# A minibinder against a cupin domain

The target was a cupin type-2 domain-containing protein from Micromonosporaceae, possibly a single domain of the full protein.

Target sequence: MDRGGFRRYDEPGFRTHNEPGPHTHTVPEVFCIFQGSGTIEINGARADRFTAGDVLLIEPGEDHHLISEGDEPLVFSWMHLLP

The starting minibinder had 94 residues: RRIFLGEEEPGIDSPEEKEELKRRLAEALGISPDKIEISENVKISAKFADLMIDKIRMYVRENPEVKGKEASEDSILQELAEILSKNMGITIKQ

Predicted starting complex, target first:
């Protein structure tokens, strides 16, 4: 079954999952960006920019972080896609 | 590699597509479709809409007490309603 949530981050420059070490999952993950803009880092590198209306796909095992770079709070939903 | 940009995805354009979005969103929230307005220039892809509806259904399933409530009665739904109105051309009336 899919598992997910809804996230809001008010701080400019906020980097999701900013704990030490990689943040990975064994299943694909999807982000829907409802508000805000910024950059997604994949495996330590800036991979793509995103804005409201974008859907982001994360492959299993990818270390990923969203970085809020806009003037508005970053709001997105996340979903882990189960087999 | 990983981003579905709205420009390259089918959008919600026709009156029929907008009515279907309204119906699906209302069903997911447990409210009347009359509480939902879709603007003439709605700016979301059909894929985004599908995922949004699925996410709302999951939220309501995990929080059954919110089903049928007005958005103002739940902090998460209130925030979503404001964001949808501001960014996506979708208004959920109280």
């Amino acid at each position: 079954m899919d598992r997910g949530g809804f996230r809001r981050y008010d701080e400019p420059g906020f980097r999701t999952h900013n704990e030490p070490g990689p943040h990975t999952h064994t299943v694909p993950e999807v982000f829907c960006i409802f508000q805000g803009s910024g950059t997604i880092e994949i495996n330590g590198a800036r991979a793509d920019r995103f804005t409201a209306g974008d859907v982001l796909l994360i492959e299993p095992g990818e270390d990923h972080h969203l970085i809020s770079e806009g003037d508005e709070p970053l709001v997105f939903s996340w979903m882990h896609l189960l087999p | 590699r990983r981003i579905f940009l709205g420009e390259e995805e089918p959008g919600i354009d026709s009156p029929e597509e907008k009515e279907e979005l309204k119906r699906r969103l209302a069903e997911a929230l447990g409210i009347s479709p009359d509480k939902i307005e879709i603007s003439e220039n709605v700016k979301i892809s059909a894929k985004f809409a599908d995922l949004m509806i699925d996410k709302i259904r999951m939220y309501v399933r995990e929080n059954p007490e919110v089903k049928g409530k007005e958005a103002s009665e739940d902090s998460i739904l209130q925030e979503l309603a404001e964001i949808l109105s501001k960014n996506m051309g979708i208004t959920i009336k109280q």

The site lay mainly across the target's β-strands, where the nonpolar Cys32, Phe34, Val55, Val75 and Met79 were accompanied by the polar or charged Arg8, Gln35, Asp48 and Asp54. The binder met this surface with its N-terminal loop and helices 2 and 3. All structures and binding effects were computed rather than measured, and may be mistaken.

## 1. L51V

The first design substituted valine for binder Leu51, which rested against target Cys32 and Val55 from helix 2. The predicted effect on binding was detrimental, and the starting design remained the running best. No reliable pose emerged, but valine's shorter, β-branched side chain may have reached the target less well and suited the helix poorly.

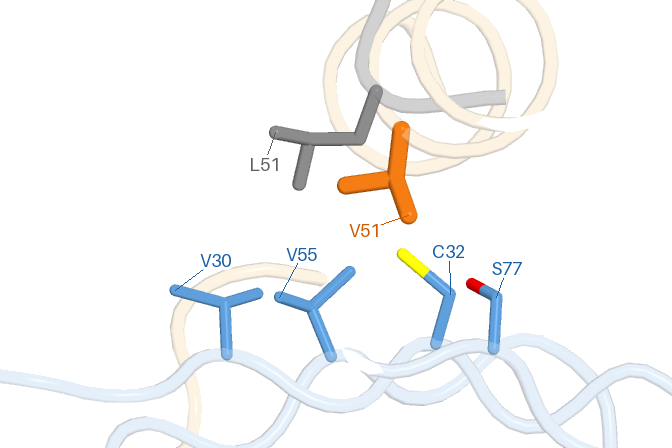
L51V overlaid on the earlier pose, with the old side chain gray, the new one orange, and target Val30, Cys32, Val55 and Ser77 blue. The close-ups each come from a single predicted structure, whose polar contacts are dashed; the discussion ignores those that don't recur across predictions.

## 2. N87G

Binder Asn87, in helix 3, hydrogen-bonded to target Gln35. Relative to the running best, N87G was predicted to strongly disfavor complex formation, and it was dropped. The binder could not be placed with confidence. Glycine's flexibility may have destabilized the helix, so the missing hydrogen bond need not have been the cause.

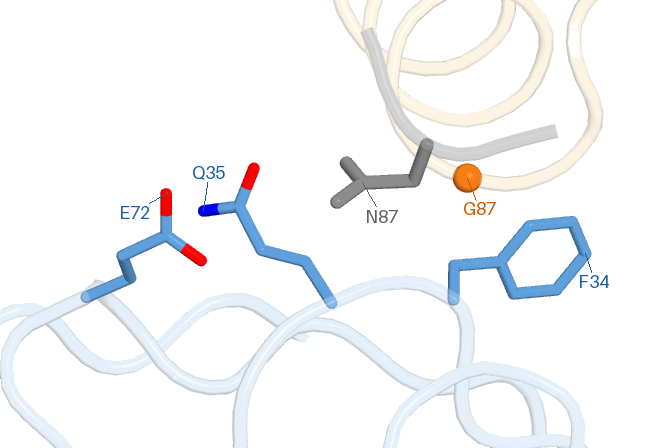
N87G overlaid on the earlier pose, beside target Phe34, Gln35 and Glu72.

## 3. M88F

Phenylalanine replaced binder Met88, which lay against target Phe34, Ala52 and Gly53 from helix 3. The variant's modelled hold on the target was firmer, and it became the running best.

Phe88 contacted target Phe34 and Gly53, where a flat ring plausibly suited an aromatic neighbor and the accessible backbone of a glycine. Nearby, binder Asn87 moved its hydrogen bond to the backbone of target Phe34, while binder Lys86 took up target Gln35.

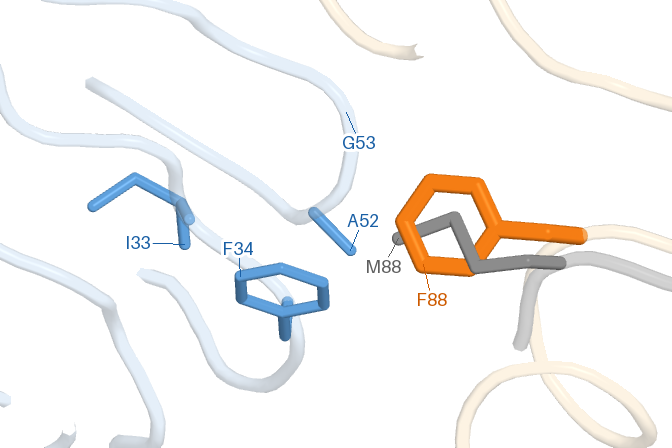
M88F with target Ile33, Phe34, Ala52 and Gly53.

## 4. E79L

Binder Glu79, in helix 3, formed a salt bridge with target Arg8. With E79L, predicted affinity declined steeply from the running best, which was retained. There was no dependable pose to inspect, but leucine cannot pair with arginine's charge, making the loss of that pairing a likely cause.

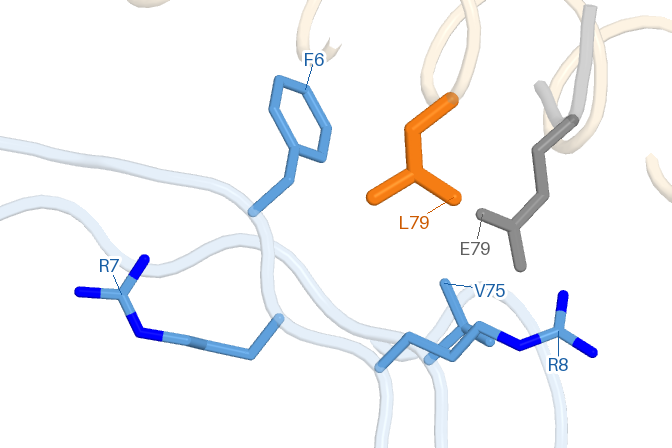
E79L with target Phe6, Arg7, Arg8 and Val75.

## 5. R61L

Leucine replaced binder Arg61, a helix 2 residue with no persistent target contact. The computed verdict was far worse, and the substitution was discarded. The bound arrangement was uncertain, and the contacts did not explain the result; an effect on the binder's own fold or charge was possible.

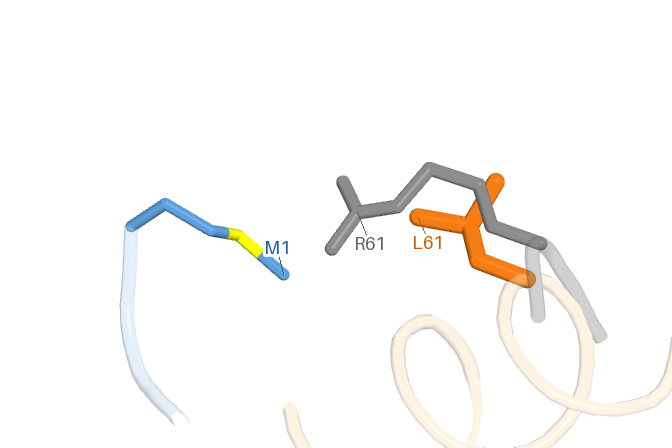
R61L overlaid on the earlier pose, near target Met1.

## 6. L51I

Binder Leu51, still against target Cys32 and Val55, was exchanged for its isomer. When L51I was introduced, the predicted complex was weaker, so leucine stayed. Ile51 kept target Cys32 but lost Val55, and binder Leu80 parted from target Phe34. Together with L51V, this suggested that β-branching fitted poorly here, even at unchanged size.

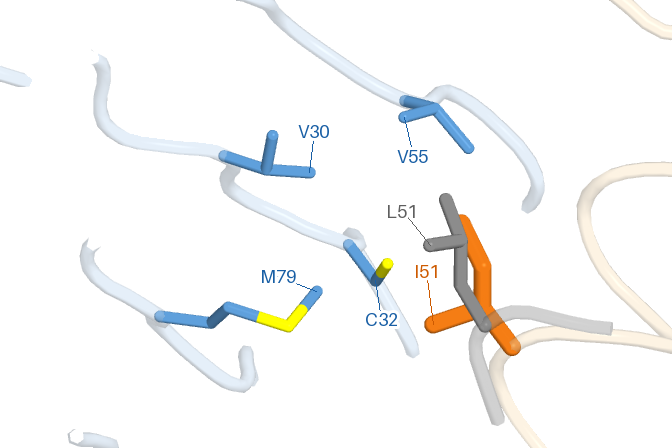
L51I with target Val30, Cys32, Val55 and Met79.

## 7. F88L

Leucine was substituted for binder Phe88, whose ring covered target Phe34 and Gly53. The predicted effect on binding was severely detrimental, and phenylalanine was kept. No trustworthy pose resulted. With methionine also ranking below phenylalanine, the position appeared to favor a broad aromatic face over nonpolar character alone.

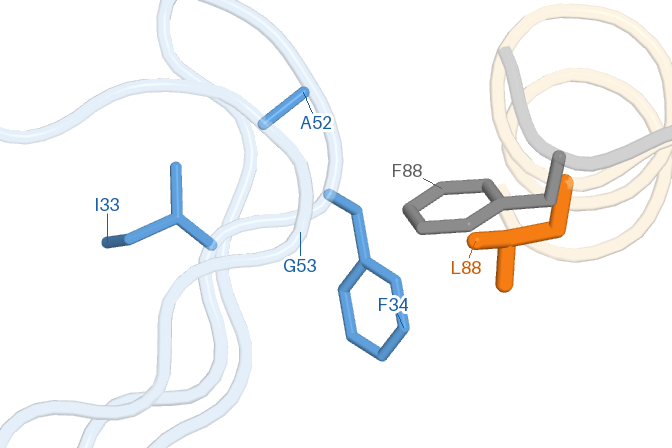
F88L with target Ile33, Phe34, Ala52 and Gly53.

## 8. L5K

Binder Leu5, in the N-terminal loop, only grazed target Val55. Relative to the running best, L5K was predicted to strongly favor complex formation, and it was carried forward with M88F.

Lys5 formed a salt bridge with target Asp54 and a hydrogen bond to the backbone of target Arg49. The backbone of binder Gly6 also bonded to that aspartate, and binder Ile3 reached target Phe50. Exchanging a little-used nonpolar group for a complementary charge probably anchored the loop.

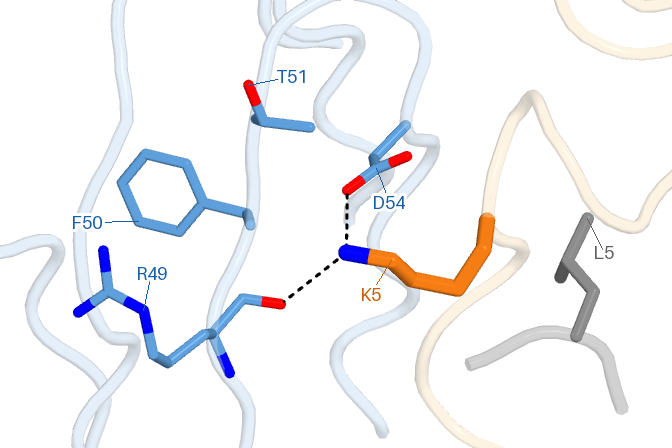
L5K with target Arg49, Phe50, Thr51 and Asp54, the earlier binder overlaid on the new pose.

## 9. K55F

Binder Lys55, in helix 2, lay along target Gly4, Phe6, Ser77 and Met79 and hydrogen-bonded to the backbone of Trp78. Judged against the running best, the K55F variant had a firmer predicted hold, and the substitution joined M88F and L5K.

Phe55 gave up the hydrogen bond and settled against target Gly5, Phe6, Ser77 and Met79, while binder Asp54 gained contact with target Met79. The ring may have covered this uncharged patch without the cost of partly burying a charge.

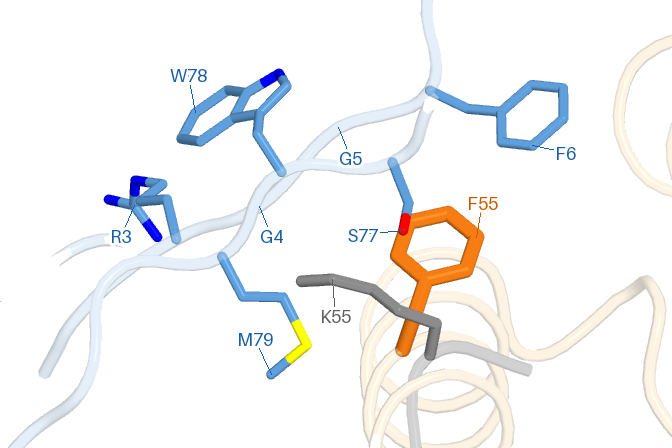
K55F with target Gly4, Gly5, Phe6, Ser77, Trp78 and Met79.

## 10. E62D

Binder Glu62, in helix 2, had no lasting contact with the target and was shortened to aspartate. Predicted affinity showed no real departure from the running best, which stood. Asp62 likewise found no steady partner, although a few contacts shifted elsewhere. Conserving the charge outside the interface presumably disturbed little.

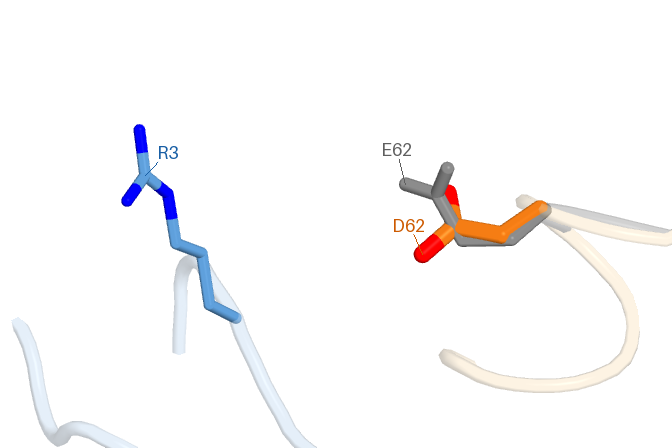
E62D near target Arg3.

## 11. I83W

Tryptophan replaced binder Ile83, which nestled among target Phe34, Gln35 and Val75 from helix 3. The design was computed to be far worse and was set aside. Trp83 retained only target Phe34, and binder Lys5, Lys47 and Leu80 also lost contacts. The indole was probably too bulky for the space and unsettled the wider interface.

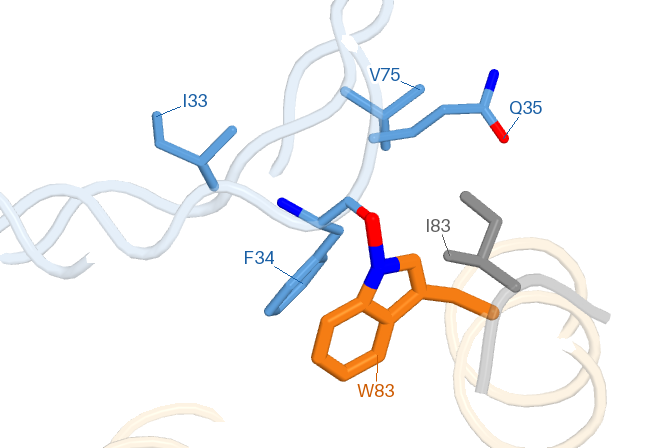
I83W with target Ile33, Phe34, Gln35 and Val75.

## 12. F48G

From helix 2, binder Phe48 spanned two target strands, touching Cys32, Ile33 and Phe34 on one and Gly53, Asp54 and Val55 on the other. When F48G was introduced, the modelled complex was much weaker, and the running best was unchanged. Gly48 merely brushed target Phe34, Ala52 and Gly53, and the binder shifted position. Removing the ring apparently took away a central anchor.

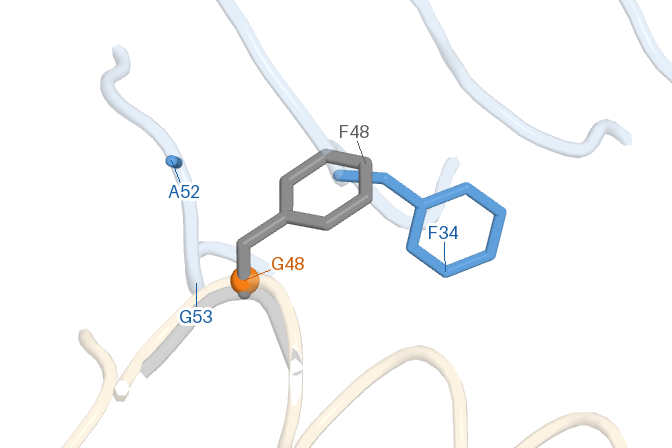
F48G with target Phe34, Ala52 and Gly53, the earlier binder overlaid on the new pose.

## 13. N87T

Binder Asn87, now hydrogen-bonded to the backbone of target Phe34, was replaced by threonine. The predicted effect on binding was about neutral, and asparagine was retained. Thr87 lacked the bond and only skimmed target Ala52. The bond thus seemed dispensable, supporting the inference that glycine's earlier penalty arose from backbone flexibility.

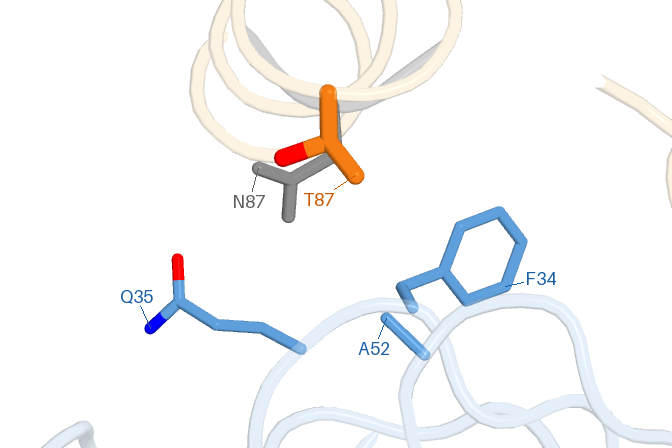
N87T with target Phe34, Gln35 and Ala52.

## 14. E79K

This substitution reversed the charge of binder Glu79, which touched target Phe6 and paired with Arg8. Relative to the running best, E79K was predicted to strongly disfavor complex formation, and it was not kept. Lys79 lost both partners and lay against target Phe34. As with leucine, the missing salt bridge was the likely cause, perhaps compounded here by repulsion.

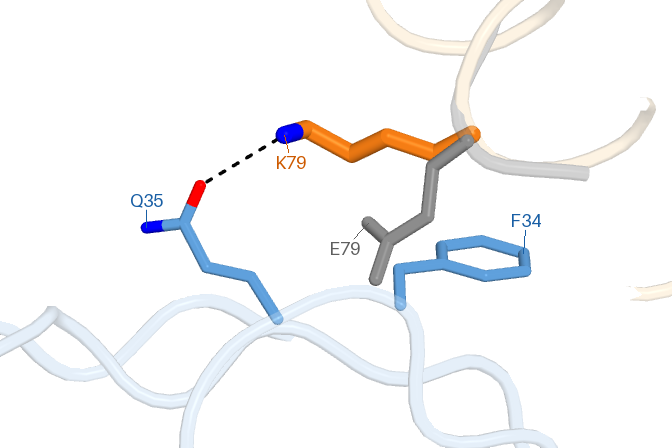
E79K with target Phe34 and Gln35, the earlier binder overlaid on the new pose.

## 15. I3N

Asparagine replaced binder Ile3, a loop residue touching target Asp48, Phe50, Asp54 and Leu56. The variant's modelled hold was neither clearly firmer nor looser, so the running best stood. Asn3 stayed against target Asp48 and Leu56 and hydrogen-bonded to the former, while binder Lys5 switched its salt bridge from target Asp54 to Asp48. The new hydrogen bond may have offset the lost packing.

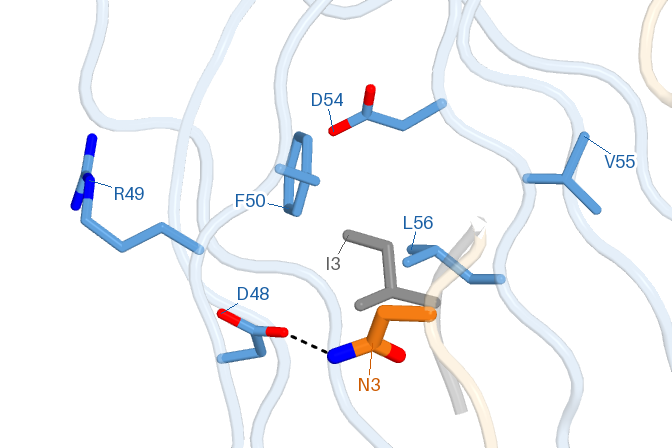
I3N with target Asp48, Phe50, Asp54 and Leu56.

## 16. R1K

Binder Arg1, at the tip of the chain, made glancing contact with target Leu57. With R1K, predicted affinity scarcely departed from the running best, and arginine stayed. Lys1 touched the same residue just as lightly, consistent with a conservative exchange at the edge of the interface.

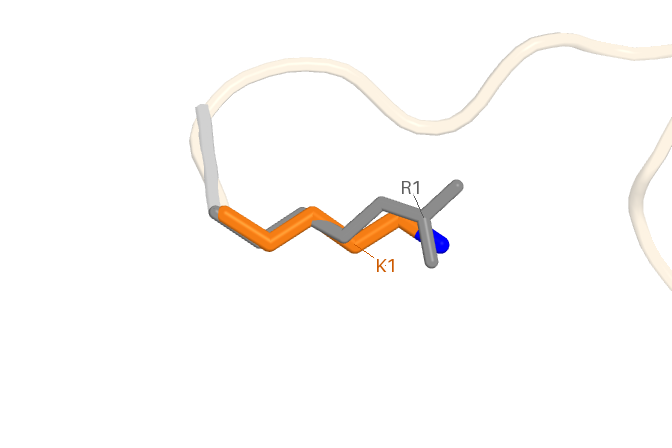
R1K, with no target residue close enough to be drawn.

## What the target favored

The best design overall combined L5K, K55F and M88F. It ranked far above the start in predicted binding, and its interface was modelled with confidence.

Final sequence: RRIFKGEEEPGIDSPEEKEELKRRLAEALGISPDKIEISENVKISAKFADLMIDFIRMYVRENPEVKGKEASEDSILQELAEILSKNFGITIKQ

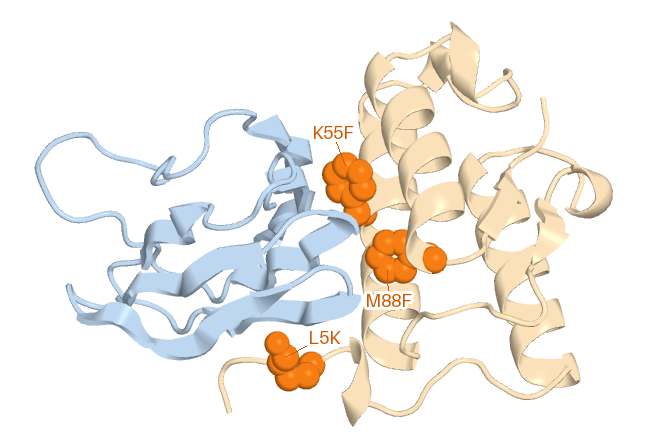
The final complex, with the target pale blue, the binder pale orange and the side chains introduced by L5K, K55F and M88F as orange spheres.

The predictions favored a closely fitted nonpolar core with aromatic rings at three binder positions: 48 across the target strands bearing Phe34 and Val55, 88 against target Phe34 and Gly53, and 55 against target Phe6 and Met79. Beside these, leucine was preferred at binder position 51, reaching target Cys32 and Val55, and the compact isoleucine at 83, among target Phe34, Gln35 and Val75.

Around that core they favored complementary charges, with glutamate at binder position 79 for target Arg8 and lysine at 5 for target Asp54. Binder positions 1 and 62 tolerated conservative substitutions, 3 accepted asparagine, and 87 accepted threonine.

In the binder, the predictions argued against β-branching at 51, tryptophan's bulk at 83, removal of the ring at 48 or 88, loss of the negative charge at 79, and glycine at 87. They also favored keeping Arg61 over leucine, a reminder that a residue without steady target contacts is not necessarily free to change.